A protein surface that mixes acidic, basic and hydrophobic side chains sets a binder a difficult chemical problem: it must cover the nonpolar groups without stranding the charged ones away from water or a partner. Here the surface belongs to a Cupin 2 conserved barrel domain protein from Methanosphaerula palustris, and the binder is an antibody Fv. All structures and binding effects are model predictions, which experiments might not bear out.

Target sequence: MIYDTATSPYIRVMDNSLLCELIHPGKTQDDIKIRYRLAHVFVLKGESTLPRLLKNSAEVYYMIRGQGLMHIDEQADSIDAGQAVVIPAGSVQFISNTGEKDLEFLAIVDPMWDKADEICIPCNR

Starting Fv: VH: QVQLKQSGPGLVQPGGSLSITCTVSGFSLTNYYVHWVRQSPGKGLEWLGVIEDDGDTDYNTPFTSRLSINKDNSKSQVFFKMNSLQSNDTAIYYCARGGSGNPLLLSYWGQGTLVTVSA VL: DIQMTQSPVILSVSPGERVSFSCRASQSIEEFLHWYQQRTNGSPRLLIKYVNILMSGIPSRFSGSGSGTDFTLSINSVESEDIADYYCQQTYEDHVTFGAGTKLELK

Co-folded model of the target and the binder:
Amino acid sequence: MIYDTATSPYIRVMDNSLLCELIHPGKTQDDIKIRYRLAHVFVLKGESTLPRLLKNSAEVYYMIRGQGLMHIDEQADSIDAGQAVVIPAGSVQFISNTGEKDLEFLAIVDPMWDKADEICIPCNR
Amino acid sequence: QVQLKQSGPGLVQPGGSLSITCTVSGFSLTNYYVHWVRQSPGKGLEWLGVIEDDGDTDYNTPFTSRLSINKDNSKSQVFFKMNSLQSNDTAIYYCARGGSGNPLLLSYWGQGTLVTVSA
Amino acid sequence: DIQMTQSPVILSVSPGERVSFSCRASQSIEEFLHWYQQRTNGSPRLLIKYVNILMSGIPSRFSGSGSGTDFTLSINSVESEDIADYYCQQTYEDHVTFGAGTKLELK
């Protein structure tokens, strides 16, 4: 099975990122044994994602291009291409694009992303 | 090592003014909200207002006419001023820092300042 | 503003007992409900966020439940260090409101 960003839409999602969902085991007819959701994500120059948490799923970002400031609960750390970050279940998180180009990364949600698991926090930081 | 350290008076005459300075360390006031909350017998915790990272303020409705919150980012200080105090303003006053993801969650608190309004 | 009503005003328990604290909102606040603990000589501290997510360092004997308008904080086996005032707080609206608190005391 090959999943391709060229044939899957990018959608501006609730956290203000541009997201292309490549693999979601619960949304495909294919019998895949993977339990996580894989998406390809952009955060445009000058933008940040909105704070959110997943109650029961962890999230992994793997940075492909650009520079960001990764916020997890009360900690913030810079993150660059080639680095990965684990966001534990229950942690409030958002990522800011601090670079001169669009921030590009893979986002893995394990177990697979479920709308009912997500709390989107409407407040500004 | 986030800390909020409070100063200010302990005794105010009726009709007088209250000033408390909250000095912060371990974070920048340009990145976080600072809230003020008081605690009096019978009322528990009462939110008074907030100064945002950009300096904008929002006050709880009963206090809008007599409350002023300001800050000096370079000195890491937040200034709380309240006028026209009466006996029912006797309380412990706290400054507290909002969270990075939810600025309305009060993750770190100052030690409190007991303020007594006496005749 | 959203009114937060806590009950009872006082809970008197023996060590080792299970205890529950009630918090009710005047309108739905979804899961934007948080709990604070305040010991008699201390400042409040955030105990539980978003109904049931324990803050780092909070013992697993604490738990939270509920959604919408009705919320519960529970301690499954009370210890002496748990003697404190407990407050609920909503962050659904920009003007934060707290409940009036419930005092936990030993019999």

HC and LC mark the antibody's heavy and light chains, each numbered sequentially rather than by an antibody scheme. The starting Fv is the first lead, and the model cannot place it on the target with confidence.

The first design combines HC Y32F in CDR-H1, HC G99D in CDR-H3 and LC F32Y in CDR-L1, none of which replaces a residue with a known contact. It is a poorer predicted binder than the start. Its placement is still uncertain, so no interaction can be blamed.

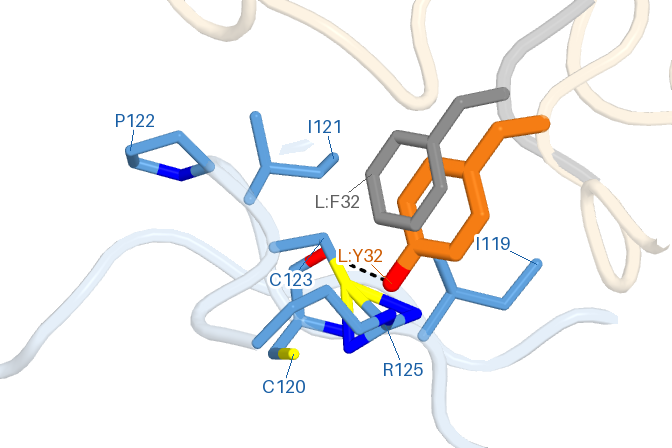
LC F32Y with target I119, C120, I121, P122, C123 and R125, showing the old side chain in gray, the new one in orange and target residues in blue. Here and below, any dashes link polar atoms that lie close in one sampled model; only those that persist from model to model count as bonds in the text.

LC F32Y is next made alone, adding a hydroxyl to a ring with no assignable partner. Predicted affinity falls. The hydroxyl is therefore unfavorable in this background, although without a reliable pose the cause is unclear.

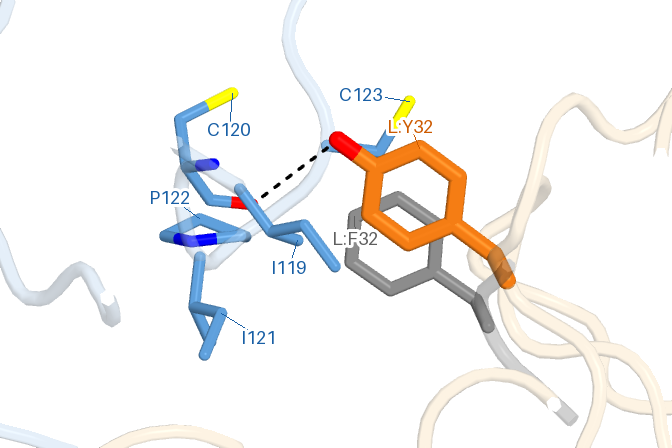
LC F32Y with target I119, C120, I121, P122 and C123.

LC I53L shifts the branch point of a CDR-L2 side chain whose contacts are likewise undefined. The mutation is predicted to impair binding. No trustworthy pose emerges to explain the preference, and the starting Fv remains the current lead.

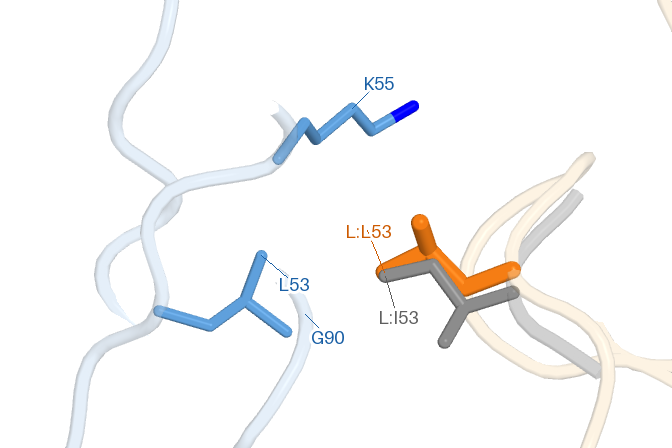
LC I53L with target L53, K55 and G90.

HC S100Y puts an aromatic ring into CDR-H3, while LC E31Q removes a negative charge from CDR-L1. Neither original residue has a defined partner. This design is more likely to bind, by the model, and becomes the current lead. A pose now appears: HC Y100 rests against target H71 and F94, and LC Q31 hydrogen-bonds to target K55 while lying against I119. Either the added nonpolar contact or the neutral amide could be responsible.

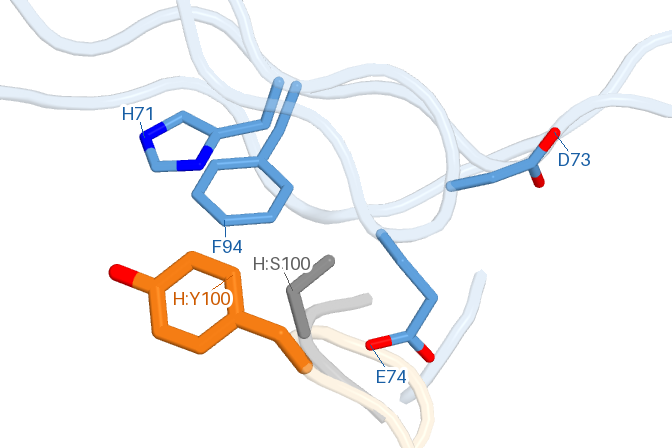
HC S100Y with target H71, D73, E74 and F94.

The following design reverses one of those mutations with LC Q31E and adds HC D56S in CDR-H2 and LC E93D in CDR-L3. Of the three residues replaced, only LC Q31 has steady contacts, with target K55 and I119. The design is predicted to bind more weakly. The defined pose disappears even though HC Y100 remains. Glutamate might seem a natural partner for K55, but burying its charge beside I119 may be costly. The other two mutations could also contribute.

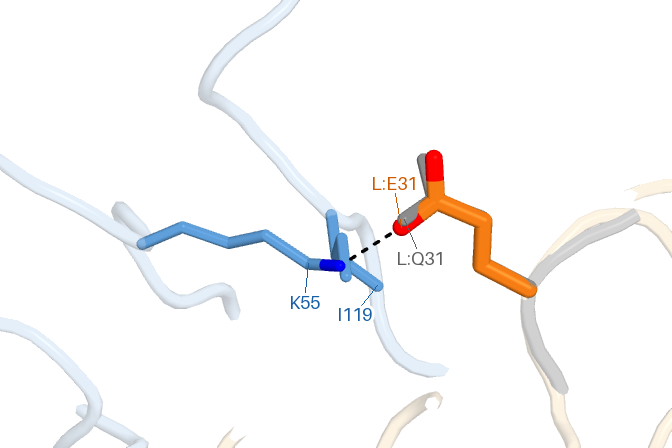
LC Q31E with target K55 and I119.

HC N102D turns an amide into a carboxylate at a CDR-H3 position that leans on target I121. Predicted affinity rises sharply, and this becomes the current lead. HC D102 still touches I121 and forms no salt bridge. Elsewhere, the backbone of HC Y100 gains a hydrogen bond to target E74, and LC Y50 loses contact with I121. The aspartate may help seat the loop differently, but its own contacts do not explain so large a gain.

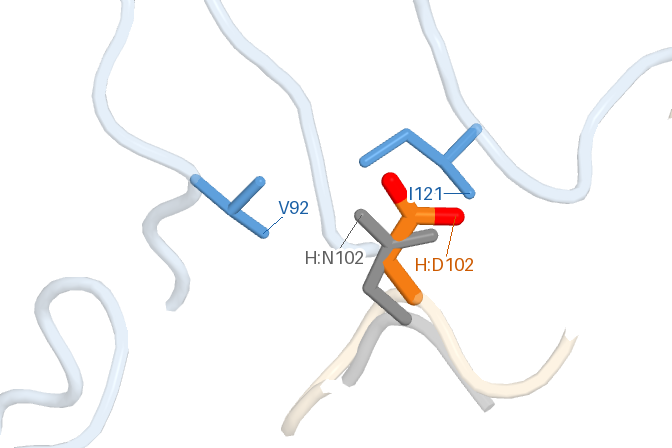
HC N102D with target V92 and I121.

HC G101R places a long, charged side chain where glycine only grazes target P51, V92, F94 and I121. The result is a much poorer predicted binder. The arginine packs against P51 and F94, but the backbone hydrogen bond from HC Y100 to target E74 is lost. A bulky residue in this largely nonpolar spot probably displaces the loop, at a cost that its new contacts cannot repay.

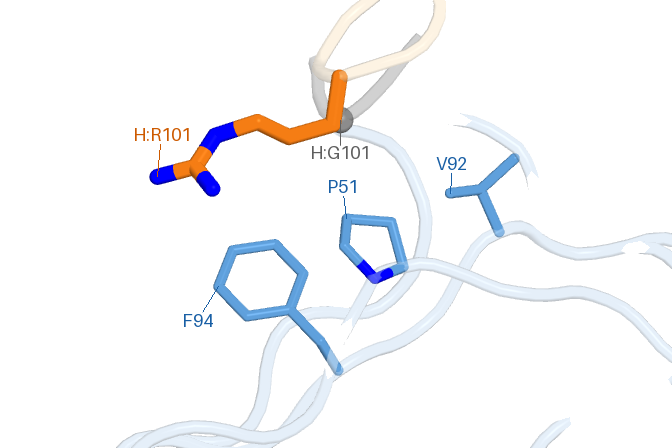
HC G101R with target P51, V92 and F94.

HC S107K changes a CDR-H3 serine with no lasting target contact, and LC N52D changes a CDR-L2 asparagine that hydrogen-bonds to target K55. The pair is predicted to improve binding, and both are carried forward. LC D52 forms a salt bridge with K55, HC K107 just reaches target E74, and LC Y50 returns to target I121. Each new charge faces an opposite one, a plausible source of the gain, though their shares cannot be separated.

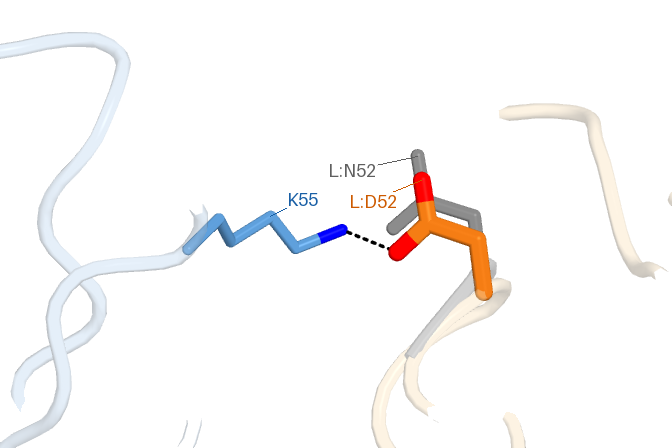
LC N52D with target K55.

Two CDR-H3 mutations follow: HC L104R, at a position without steady contact, and HC K107H, which replaces the lysine that brushes target E74. Predicted affinity is essentially unchanged, and the current lead stands. Neither new side chain engages the target consistently. The lysine's marginal contact seems to matter little here, unless the arginine compensates for its loss.

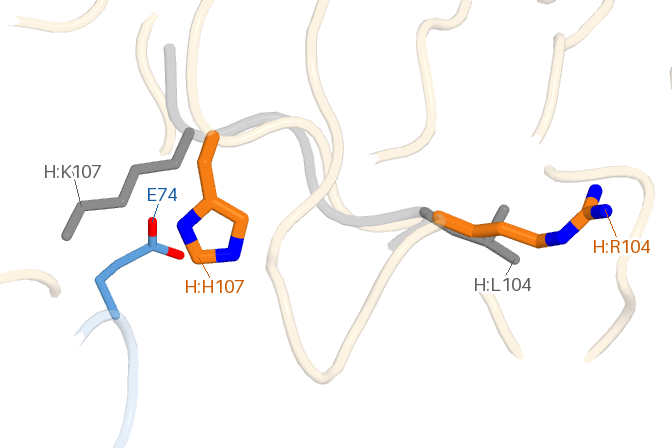
HC K107H and HC L104R with target E74.

HC Y100S, HC D102N and LC Q31D are then made together. The tyrosine touches target H71 and F94 and bonds through its backbone to E74, the aspartate touches target I121, and the glutamine meets target K55 and I119. The design is far less likely to bind, by the model. It has no dependable pose. Undoing the favorable HC N102D is a likely contributor, and an acid at LC 31 again accompanies a lost pose, but neither effect is isolated.

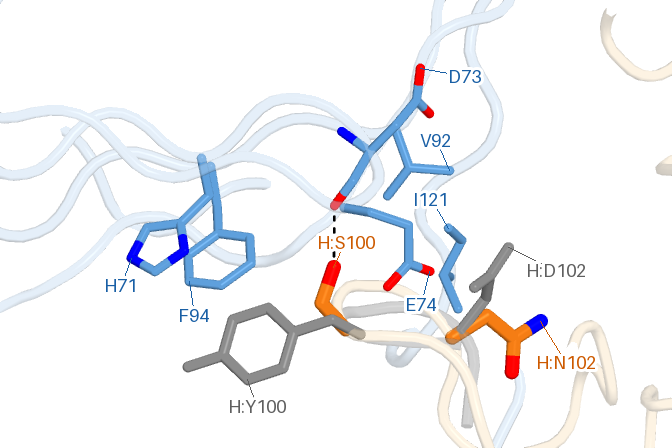
HC Y100S and HC D102N with target H71, D73, E74, V92, F94 and I121.

HC Y100A removes the ring from target H71 and F94, alongside HC Y108R in CDR-H3 and LC E93S, both at positions lacking steady contacts. This design is predicted to bind more tightly and becomes the current lead. HC A100 keeps the backbone hydrogen bond to target E74 and packs against that residue, as HC Y32 and HC K107 now do. Meanwhile, E74 loses a salt bridge with HC R97 and a hydrogen bond with HC Y32, and lies near the like charge of HC D102.

The ring is evidently dispensable in this background. Alanine may let the loop settle around E74, although HC R108 and LC S93, which make no steady contacts, could help by making the Fv more positive.

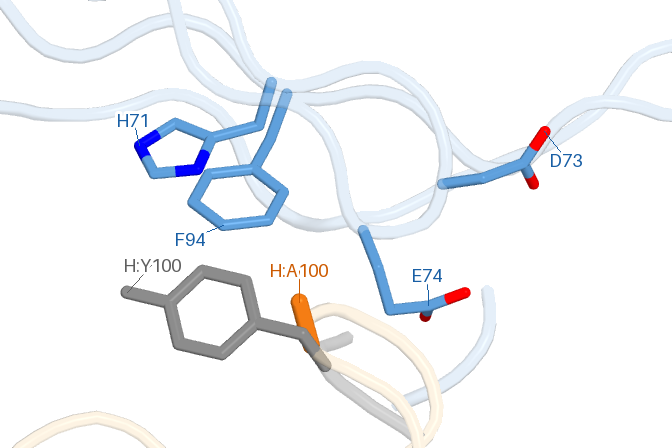
HC Y100A with target H71, D73, E74 and F94.

HC G101D alters the glycine that skims target P51, V92, F94 and I121. With it comes LC K49H, at a framework lysine that forms a salt bridge with target D73 and a hydrogen bond to the backbone of G90. Predicted affinity falls steeply. HC D101 touches target V92 but sits close to the acidic D73 and E74, while LC H49 makes only faint contact with V92. Adding an acid while removing a neighboring countercharge probably creates repulsion. New salt bridges, from HC R97 to target E74 and from HC D102 to target R125, do not rescue the design.

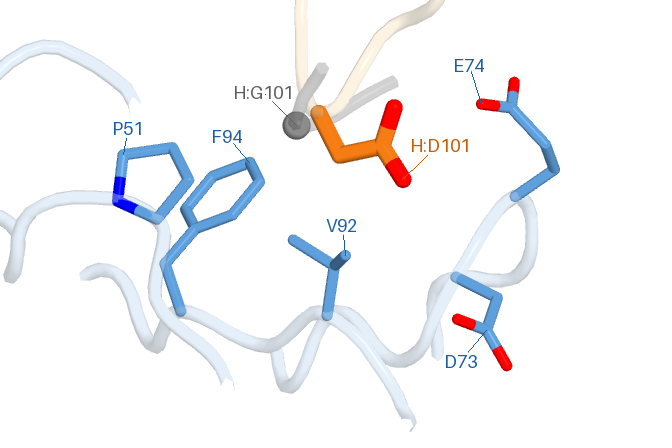
HC G101D with target P51, D73, E74, V92 and F94.

LC V51D changes a CDR-L2 valine at the fringe of target K55, and LC Y92G strips away a CDR-L3 ring that lies against target R125. Together they are predicted to impair binding. LC D51 gains no salt bridge, LC G92 scarcely reaches target N124, and LC F32 shifts from R125 to N124. The loss of both aromatic contacts with the arginine is a reasonable explanation, though the unpaired aspartate may add to it.

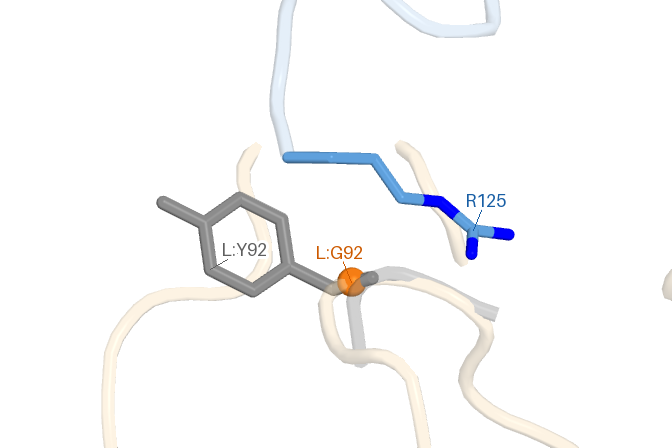
LC Y92G with target R125.

LC Y50M replaces a CDR-L2 ring that spans target L53, I119 and I121 and whose backbone hydrogen-bonds to K55. The mutant is less likely to bind, by the model. Methionine preserves the backbone bond and the I119 contact but no longer packs on L53 or I121. A narrow, flexible chain apparently covers this hydrophobic patch less well than a broad ring.

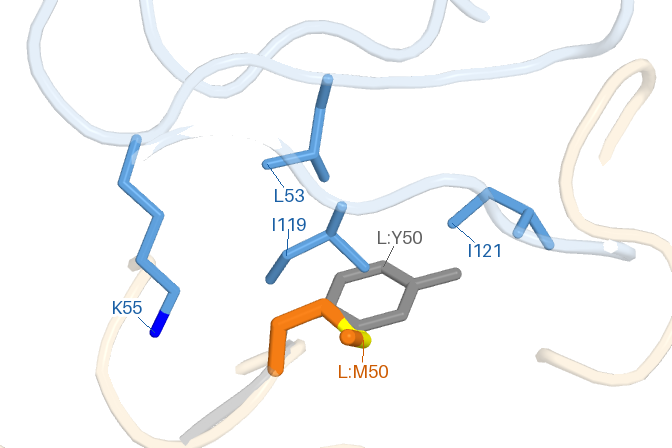
LC Y50M with target L53, K55, I119 and I121.

HC Y33D, at a CDR-H1 position with no steady contact, is paired with LC D52N, which changes the aspartate bridged to target K55. Predicted binding is about the same, so the current lead is retained. HC D33 finds no partner, and LC N52 hydrogen-bonds to K55. Unless the two mutations offset each other, a neutral hydrogen bond serves about as well as the salt bridge.

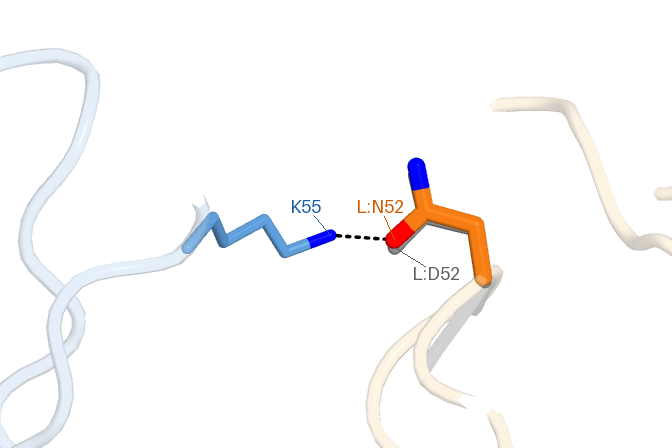
LC D52N with target K55.

The best design overall carries HC S100A, N102D, S107K and Y108R with LC E31Q, N52D and E93S. It is a far better predicted binder than the start, and its interface is modelled with confidence.

Final Fv: VH: QVQLKQSGPGLVQPGGSLSITCTVSGFSLTNYYVHWVRQSPGKGLEWLGVIEDDGDTDYNTPFTSRLSINKDNSKSQVFFKMNSLQSNDTAIYYCARGGAGDPLLLKRWGQGTLVTVSA VL: DIQMTQSPVILSVSPGERVSFSCRASQSIEQFLHWYQQRTNGSPRLLIKYVDILMSGIPSRFSGSGSGTDFTLSINSVESEDIADYYCQQTYSDHVTFGAGTKLELK

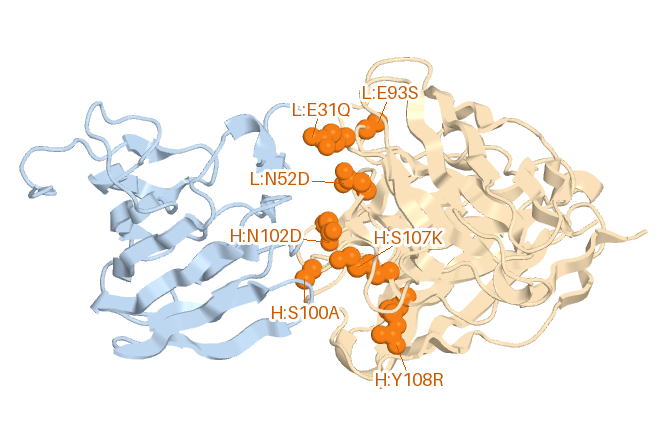
The whole final complex, with the target in pale blue, the binder in pale orange and side chains that differ from the start as orange spheres.

On this target, the predictions favor aromatic cover for the hydrophobic strand residues and polar partners for the charged loops. LC Y50 covers target L53, I119 and I121, supported by LC F32 and LC I53, while LC F32 and LC Y92 lie against target R125. Target K55 is met by a neutral glutamine at LC 31 and either aspartate or asparagine at LC 52. Target D73 pairs with LC K49. Target E74 is held by HC Y32, a salt bridge from HC K107 and the backbone of HC 100, where alanine suffices. CDR-H3 fares best with glycine at HC 101 and aspartate at HC 102.

The predictions disfavor trading the LC Y50 ring for methionine, putting a large charged residue at HC 101 and, in the starting background, making LC F32Y or LC I53L. Less certainly, because these mutations come only in combinations, they argue against an acid at HC 101 or LC 31 and against losing LC K49 or LC Y92.